The most distinctive residue of this site was a phenylalanine on one of the target's strands, some way ahead of a proline-rich tail. The target was a MORN repeat variant from Algoriphagus boritolerans, possibly a single domain of it, and the binder was a helical minibinder of 68 residues. Nothing was measured at the bench: every structure and effect here came from prediction.

Target sequence: MTKILRFLLLFLTFGCVETKNSNYDAMEFVVELNEDGVIKGSGFKKNNKREGEWKFFVNDKLSSIIEYKGDLMNGKEIWFDRCSGRVIEEGENKLGKPSGPWYRYLYGELVSISNYEKDTFEIVYYNIKFKDANEIPPPPNIKNCD

Starting binder: MIDFDFDAKKDKYSIKEGLELGKKYMDAYIKKYGLEDEFKNLSEDEKYRISLHFFKTLLIIKKELENQ

Modelled complex:
């Protein structure tokens, strides 16, 4: 017990002094797995918090790319149709909340632009092609790629 | 058609309002098309995004119907 504690203290002391003050190496690349051991997401962590660009996957298909700062969504957020690989929604976050314009696409066509401000949103553009009122397209991220 | 009991004439909506209405209509959509298995394993972030998507889609449809 005493020898194990001494090893841990020496290791921690050396790592803490050199790494914390000047080194970009404080960031660690992390792979997160689902219950079945399949990759769910990957990106960097700084001090055990998501930092920078993260990629998320469903059934080995890219589902989203989300930028983080200290575990908060901050910067770009992009969602993909996992079957076609087309962008289905994109915008930016600030302090974990959507901010500014957000673009939604369906079948490769622009459906709408929403503007987010102060915990509110407004649809500032929508594609008149989707005015046929009886059609609600399914969200592409949930369907299997047949 | 899904229920249109919300005010579509407003310019702005709170995110909370959009999420609450979006979840209501998402749940109705799942039931109508038998999509329970497809939705059961969604993350909270995915559910958040999809709920807002449902409300915004219905809002566009309802605005178009009322502006005819």
């Amino acid at each position: 017990m005493t020898k194990i504690l001494r090893f841990l203290l020496l290791f921690l002391t050396f790592g803490c002094v050199e790494t914390k003050n000047s080194n970009y190496d404080a960031m660690e690349f992390v792979v997160e797995l689902n219950e079945d051991g399949v990759i769910k997401g990957s990106g960097f962590k700084k001090n055990n918090k998501r930092e920078g660009e993260w990629k998320f996957f469903v059934n080995d298909k890219l589902s989203s790319i989300i930028e983080y700062k200290g575990d908060l969504m901050n910067g770009k957020e992009i969602w993909f149709d996992r079957c076609s690989g087309r962008v289905i929604e994109e915008g930016e976050n600030k302090l974990g909340k959507p901010s500014g314009p957000w673009y939604r696409y369906l079948y490769g066509e622009l459906v709408s632009i929403s503007n987010y401000e102060k915990d509110t949103f407004e649809i500032v553009y929508y594609n008149i092609k989707f005015k046929d009122a009886n059609e609600i397209p399914p969200p592409p991220n949930i369907k299997n790629c047949d | 058609m899904i229920d249109f009991d919300f005010d579509a004439k407003k310019d702005k909506y709170s995110i909370k309002e959009g999420l609450e209405l979006g979840k209501k209509y998402m749940d109705a959509y799942i039931k109508k098309y038998g999509l329970e298995d497809e939705f059961k394993n969604l993350s909270e972030d995915e559910k958040y995004r999809i709920s807002l998507h449902f409300f915004k889609t219905l809002l566009i449809i309802k605005k178009e119907l009322e502006n005819q």

That phenylalanine, Phe121, met the binder's Tyr13, Phe55 and Lys56. The binder's third helix ran across the target's strands, while its first two reached the tail around Pro138 and Ile142. Each mutant was built on the current lead, initially this design, and compared with it.

## Mutant 1: position 60

Threonine in place of Ile60 weakened predicted affinity. In the third helix, isoleucine had lain against the target's Ile123 and Tyr126, whereas threonine reached only Tyr126. A shorter, more polar side chain probably covered this hydrophobic patch less well.

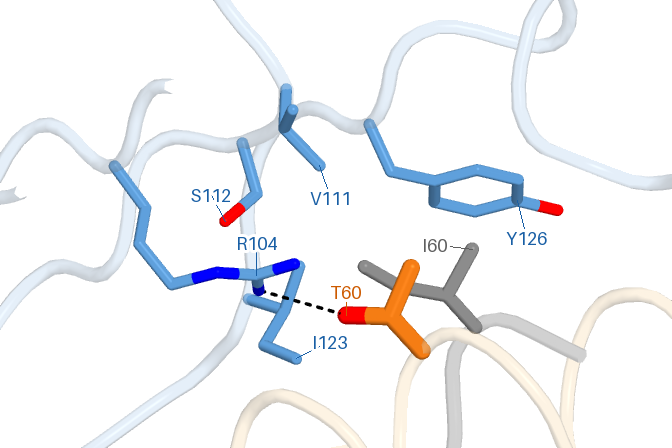
Threonine (orange) in place of Ile60 (gray), with target residues including Ile123 and Tyr126 in blue. Each close-up shows one of several predicted models, with close polar atoms joined by dashes; the text goes by what most predictions agree on, which may be fewer bonds.

## Mutant 2: position 54

Alanine in place of Phe54 enhanced modelled binding, and this became the current lead. The third helix gave up its contact from here to the target's Pro139, but binder Tyr25 gained a hydrogen bond to the Pro137 backbone, Ile30 met Ile142 and His53 met Pro140. Removing the ring may have let the tail settle differently.

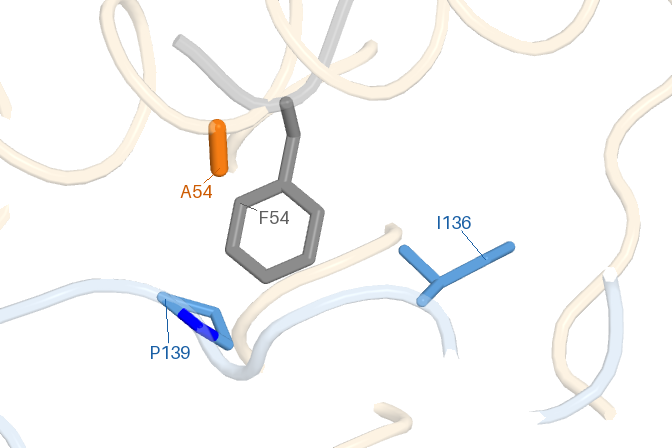
Alanine in place of Phe54, with target Ile136 and Pro139.

## Mutant 3: positions 18 and 46

Tryptophan in place of Gly18, with histidine in place of Glu46, greatly weakened predicted binding. The mutant could not be placed reliably on the target. Gly18, in the first helix, had grazed target Phe121, and Glu46, in the third, had engaged Ser63, Trp79 and, through a salt bridge, Arg82. Either crowding or the lost charge could have been responsible.

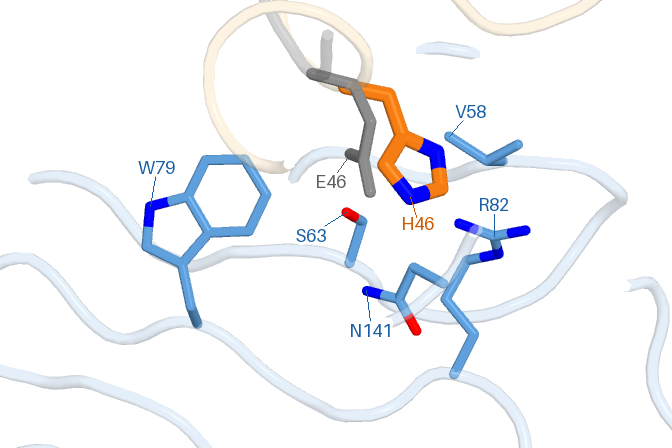
Histidine in place of Glu46, overlaid on the earlier pose, with target Ser63, Trp79 and Arg82.

## Mutant 4: positions 55 and 56

Alanine in place of Phe55 and tyrosine in place of Lys56 left the binder holding less tightly in the model. Alanine lost the contact with target Phe121. Tyrosine kept a hydrogen bond to target Tyr116 but lacked lysine's salt bridge to Glu89 and its contact with Ile123. The two effects could not be separated.

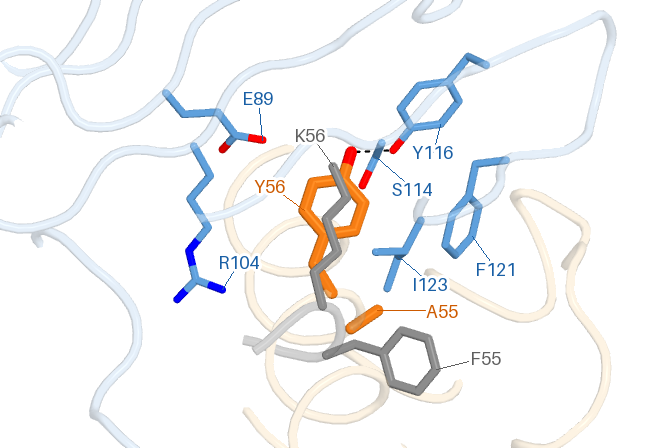
Alanine in place of Phe55 and tyrosine in place of Lys56, with target Glu89, Tyr116 and Phe121.

## Mutant 5: positions 38 and 60

Valine in place of Glu38, with lysine in place of Ile60, sharply lowered predicted affinity. Residue 38, in the second helix, only skimmed the target either way. Lysine kept target Tyr126 but lost Ile123 and Ile128. A charge on that greasy patch was the likelier culprit, though it was not tested alone.

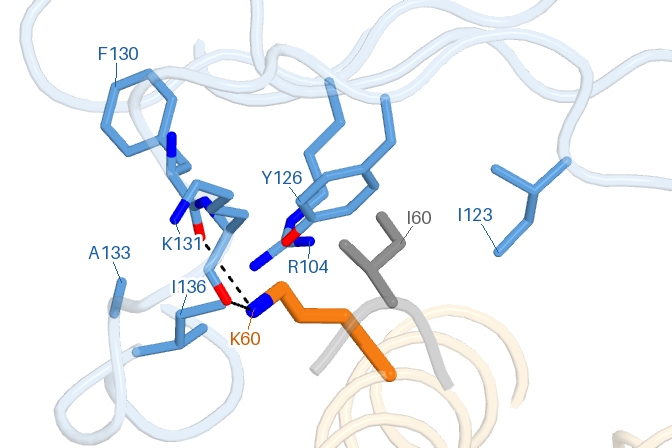
Lysine in place of Ile60, with target Ile123 and Tyr126.

## Mutant 6: positions 50 and 53

With valine in place of Ile50 and asparagine in place of His53, computed binding was enhanced, and the pair was carried forward. Valine rested on target Pro140, which isoleucine had only brushed. Asparagine stayed against target Arg104 and hydrogen-bonded to Glu89, where histidine had merely made contact. Binder Arg49 also gained a salt bridge to Glu89, so a better polar network may have contributed.

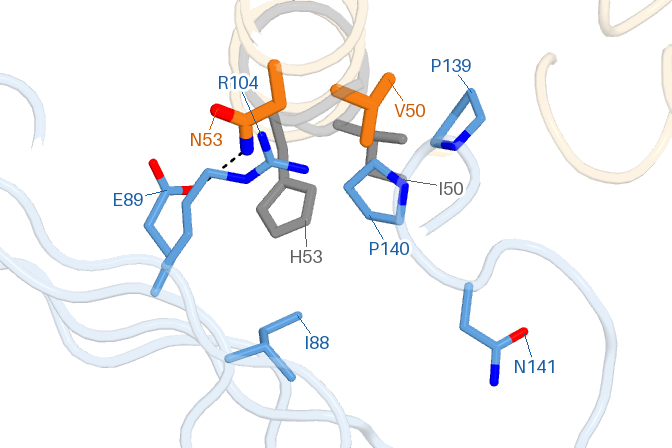
Valine in place of Ile50 and asparagine in place of His53, with target Glu89, Arg104 and Pro140.

## Mutant 7: position 15

Valine in place of Ile15 left predicted binding about as it was, and the current lead stood. This first-helix residue traded target Pro98 for Thr120, keeping Tyr116 and its backbone hydrogen bond to Asp119. Either branched side chain seemed sufficient.

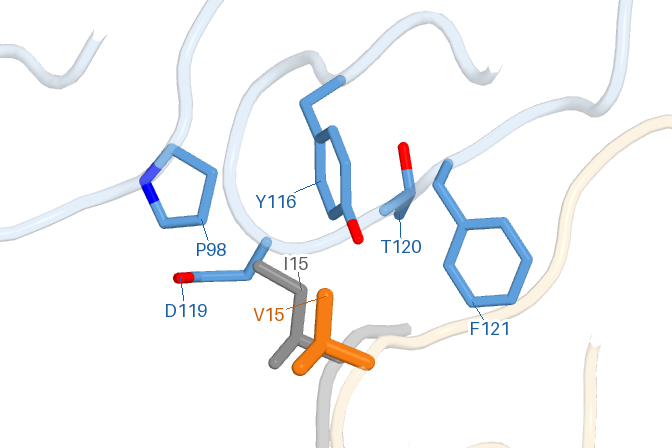
Valine in place of Ile15, with target Pro98, Tyr116, Asp119 and Thr120.

## Mutant 8: positions 50 and 60

Isoleucine in place of Val50 and leucine in place of Ile60 left the binder about as tightly bound in the model, and neither was kept. Residue 50 moved from target Pro140 to Pro139. Leucine covered both Ile123 and Tyr126 on the target, as threonine and lysine had not, suggesting that hydrophobic bulk mattered more than branching.

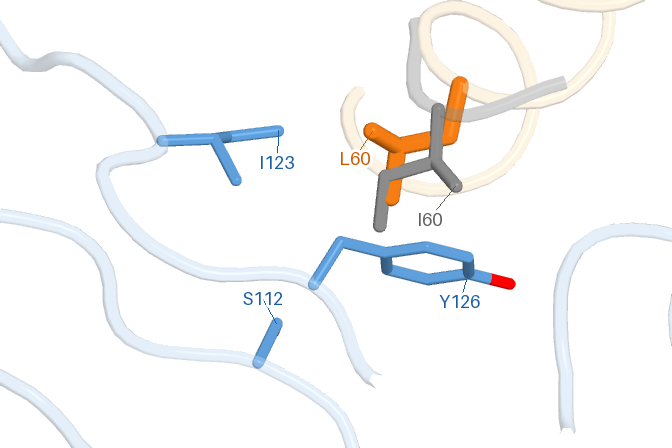
Leucine in place of Ile60, with target Ile123 and Tyr126.

## Mutant 9: position 56

Isoleucine in place of Lys56 made little difference to predicted affinity and was not kept. Hydrogen bonds to target Ser114 and Tyr116 disappeared, but contact with Phe121 and Ile123 survived, and binder Arg49 took up a bond to Tyr116. Lysine's aliphatic stem may have been its more useful part.

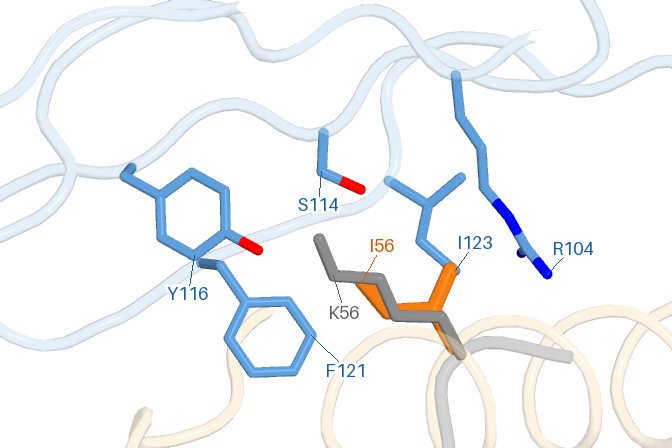
Isoleucine in place of Lys56, with target Ser114, Tyr116, Phe121 and Ile123.

## Mutant 10: positions 14 and 53

Aspartate in place of Ser14, with histidine in place of Asn53, diminished modelled binding. Histidine hydrogen-bonded to target Glu89 and Arg104, so its own contacts did not explain the decline. Aspartate put a loop charge near the target's acidic Asp119, and the binder's Glu46 lost its salt bridge to Arg82. Either might have hurt.

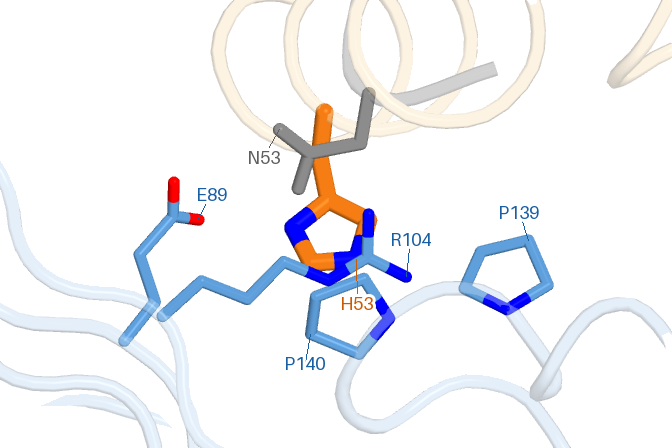
Histidine in place of Asn53, with target Glu89, Arg104 and Pro140.

## Mutant 11: positions 15 and 54

Valine in place of Ile15 and phenylalanine in place of Ala54 strengthened predicted binding, giving a new current lead. Valine behaved as when tried alone, which pointed to the phenylalanine. Where alanine had made no lasting contact, the ring now met target Ile136 rather than its original Pro139. Binder Tyr29 gained Ile136 and a hydrogen bond to the Pro137 backbone, and Lys32 bonded to Asn134. The ring's value apparently depended on its neighbors, including the altered residues 50 and 53.

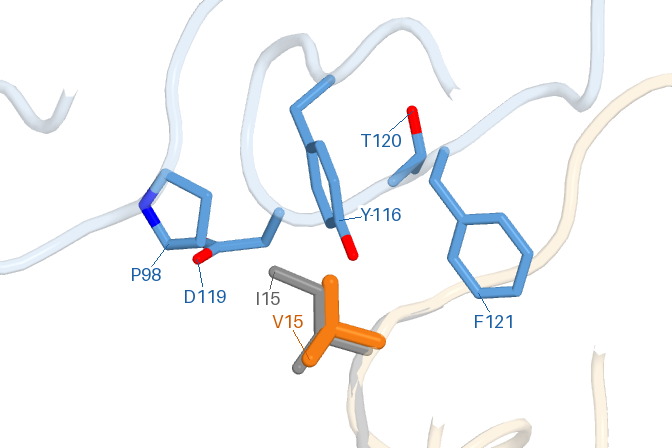
Valine in place of Ile15, with target Tyr116, Asp119 and Thr120.

## Mutant 12: positions 56 and 64

Arginine in place of Lys56 and aspartate in place of Glu64 left the binder less tightly bound in the model. Arginine gained a salt bridge to target Glu89 but, like tyrosine earlier, lost Ile123. The shorter aspartate, late in the third helix, no longer hydrogen-bonded to target Tyr126. Either loss could have outweighed the new bridge.

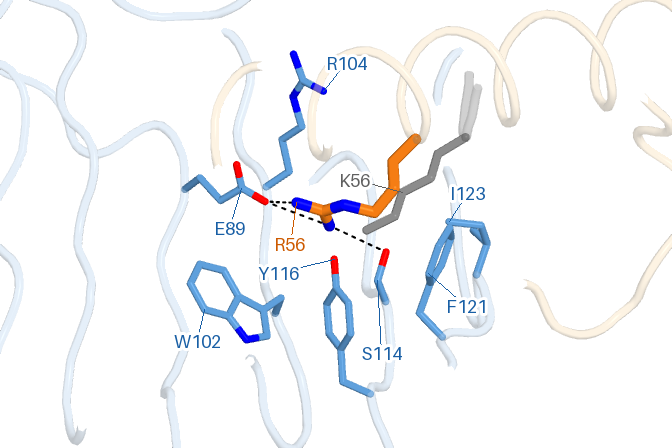
Arginine in place of Lys56, with target Glu89, Phe121 and Ile123.

## Mutant 13: position 2

Phenylalanine in place of Ile2 left predicted affinity essentially unchanged, and the current lead stood. The ring rested on target Ala133, which isoleucine had only grazed. A small contact from the binder's terminal loop presumably counted for little.

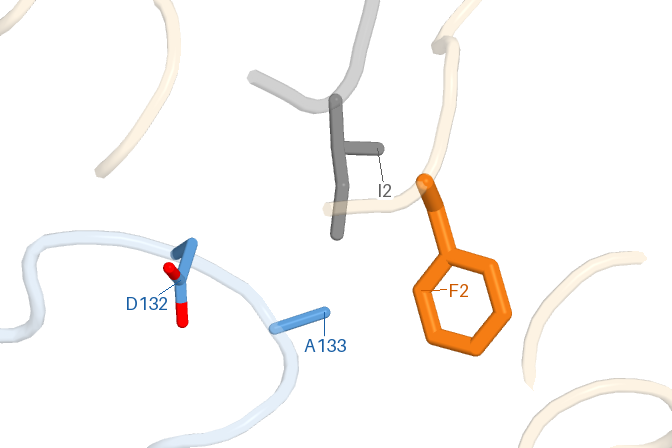
Phenylalanine in place of Ile2, with target Asp132 and Ala133.

## Mutant 14: positions 53 and 56

With aspartate in place of Asn53 and valine in place of Lys56, computed binding was about the same, and neither was kept. Aspartate stayed on target Arg104 but faced Glu89 with a like charge. Valine retained target Phe121 and Ile123, as isoleucine had. The pose shifted, and new binder contacts with Ile136 may have offset the lost hydrogen bonds.

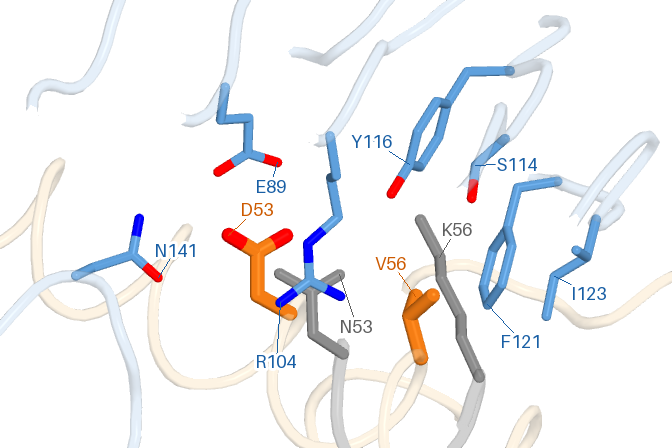
Aspartate in place of Asn53 and valine in place of Lys56, with target Glu89, Arg104, Phe121 and Ile123.

## Mutant 15: position 39

Tryptophan in place of Phe39 left predicted binding much as it was and was set aside. The larger ring, in the second helix, made only glancing contact with target Ile142. Binder Asn41 gained a hydrogen bond to that residue's backbone and Leu42 met Asn141, perhaps compensating.

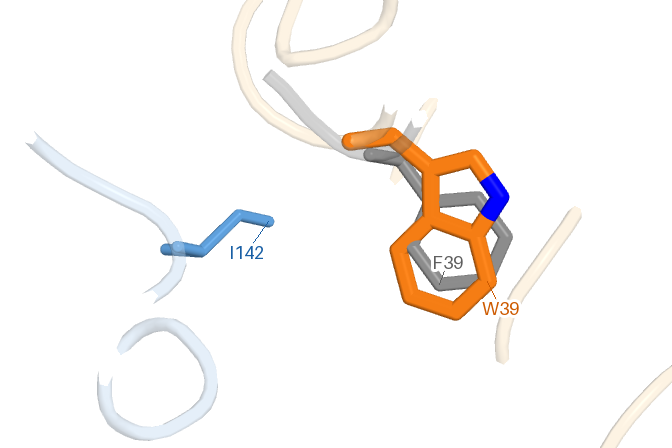
Tryptophan in place of Phe39, with target Ile142.

## Mutant 16: positions 13 and 14

Phenylalanine in place of Tyr13 and proline in place of Ser14 loosened binding in the model. Residue 13 kept its backbone hydrogen bond and side-chain contact with target Phe121, and residue 14 stayed marginal. The contacts offered no explanation, although proline might have constrained this loop.

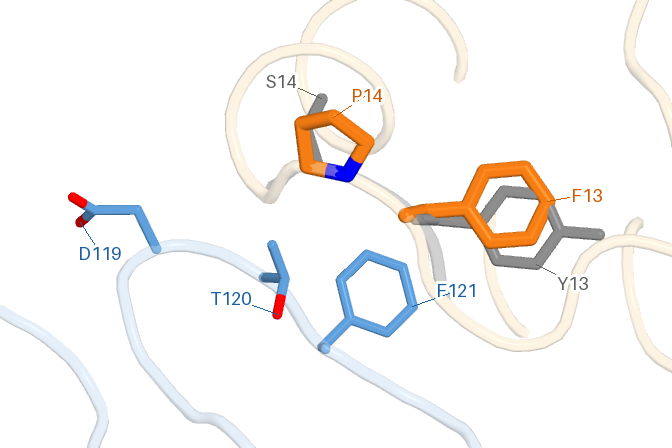
Phenylalanine in place of Tyr13 and proline in place of Ser14, with target Asp119, Thr120 and Phe121.

## Mutant 17: positions 11 and 39

Glutamate in place of Asp11, with tyrosine in place of Phe39, scarcely moved predicted affinity, so the current lead stood. The loop glutamate eased aspartate's close approach to the target's like-charged Glu122, without evident benefit. Tyrosine lay on target Ile142 as phenylalanine had.

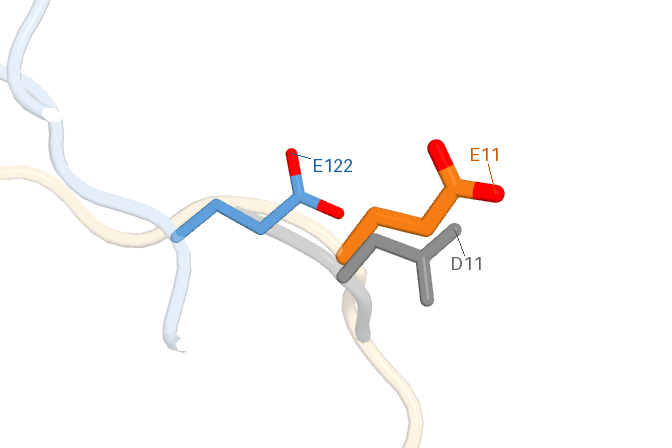
Glutamate in place of Asp11, with target Glu122.

## Mutant 18: positions 39 and 46

Tryptophan in place of Phe39 and lysine in place of Glu46 greatly diminished modelled binding. Tryptophan contacted target Ile142 and had been neutral alone, which implicated lysine. It still lay on target Trp79, but a positive charge replaced Arg82's salt-bridge partner. Binder Tyr29 also lost its hydrogen bonds to the tail.

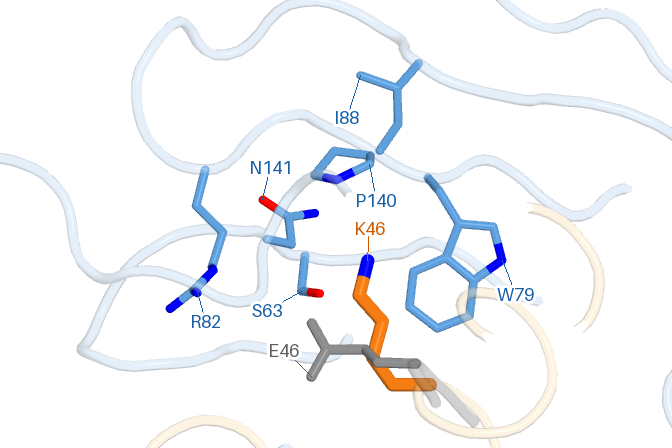
Lysine in place of Glu46, with target Trp79 and Arg82.

## Mutant 19: positions 14 and 46

Proline in place of Ser14, with lysine in place of Glu46, weakened predicted binding. Proline again only skirted the target. Lysine reached target Asn141 and hydrogen-bonded to the Pro140 backbone, but the Arg82 salt bridge was again missing. Both changes had appeared in weaker mutants, so neither could take sole blame.

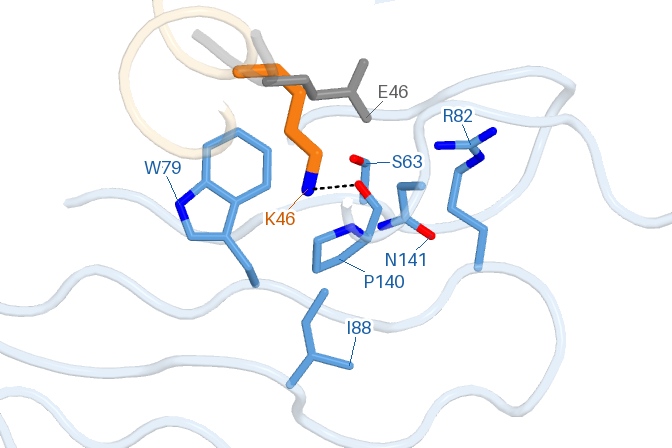
Lysine in place of Glu46, with target Trp79, Arg82, Pro140 and Asn141.

## What the target wanted

The best design was mutant 11, with valine in place of Ile15, valine in place of Ile50 and asparagine in place of His53. It was predicted to bind far better than the starting design, through a confidently modelled interface.

Final binder: MIDFDFDAKKDKYSVKEGLELGKKYMDAYIKKYGLEDEFKNLSEDEKYRVSLNFFKTLLIIKKELENQ

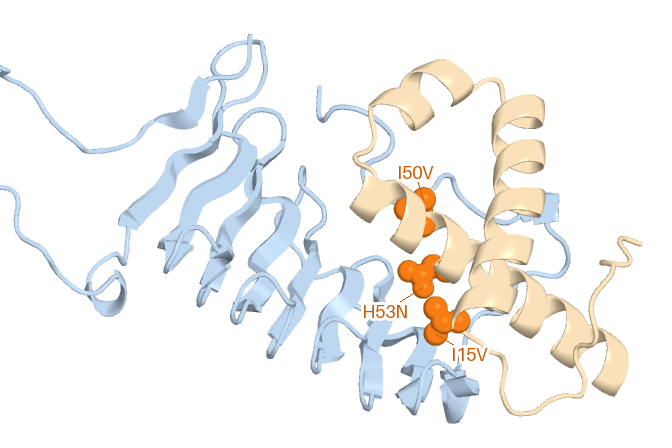
The final complex, with the target pale blue, the binder pale orange and side chains that differ from the start as orange spheres.

The predictions favored a third helix that matched the chemistry of the target's strands. Binder position 60 wanted isoleucine or leucine over target Ile123 and Tyr126, and position 56 accepted lysine, isoleucine or valine spanning Phe121 and Ile123. Glutamate at 46 suited target Arg82, and asparagine at 53, introduced with valine at 50, suited Glu89 and Arg104. In that setting, phenylalanine at 54 joined Tyr29 against target Ile136. Binder residues 13 and 15 supplied backbone hydrogen bonds to Phe121 and Asp119, while position 39 tolerated each aromatic tried beside Ile142.

The predictions argued against threonine or lysine at binder position 60 and against giving up the acid at 46. Less certainly, since these came only in pairs, they disfavored proline or aspartate at 14, tyrosine or arginine at 56, alanine at 55 and aspartate at 64.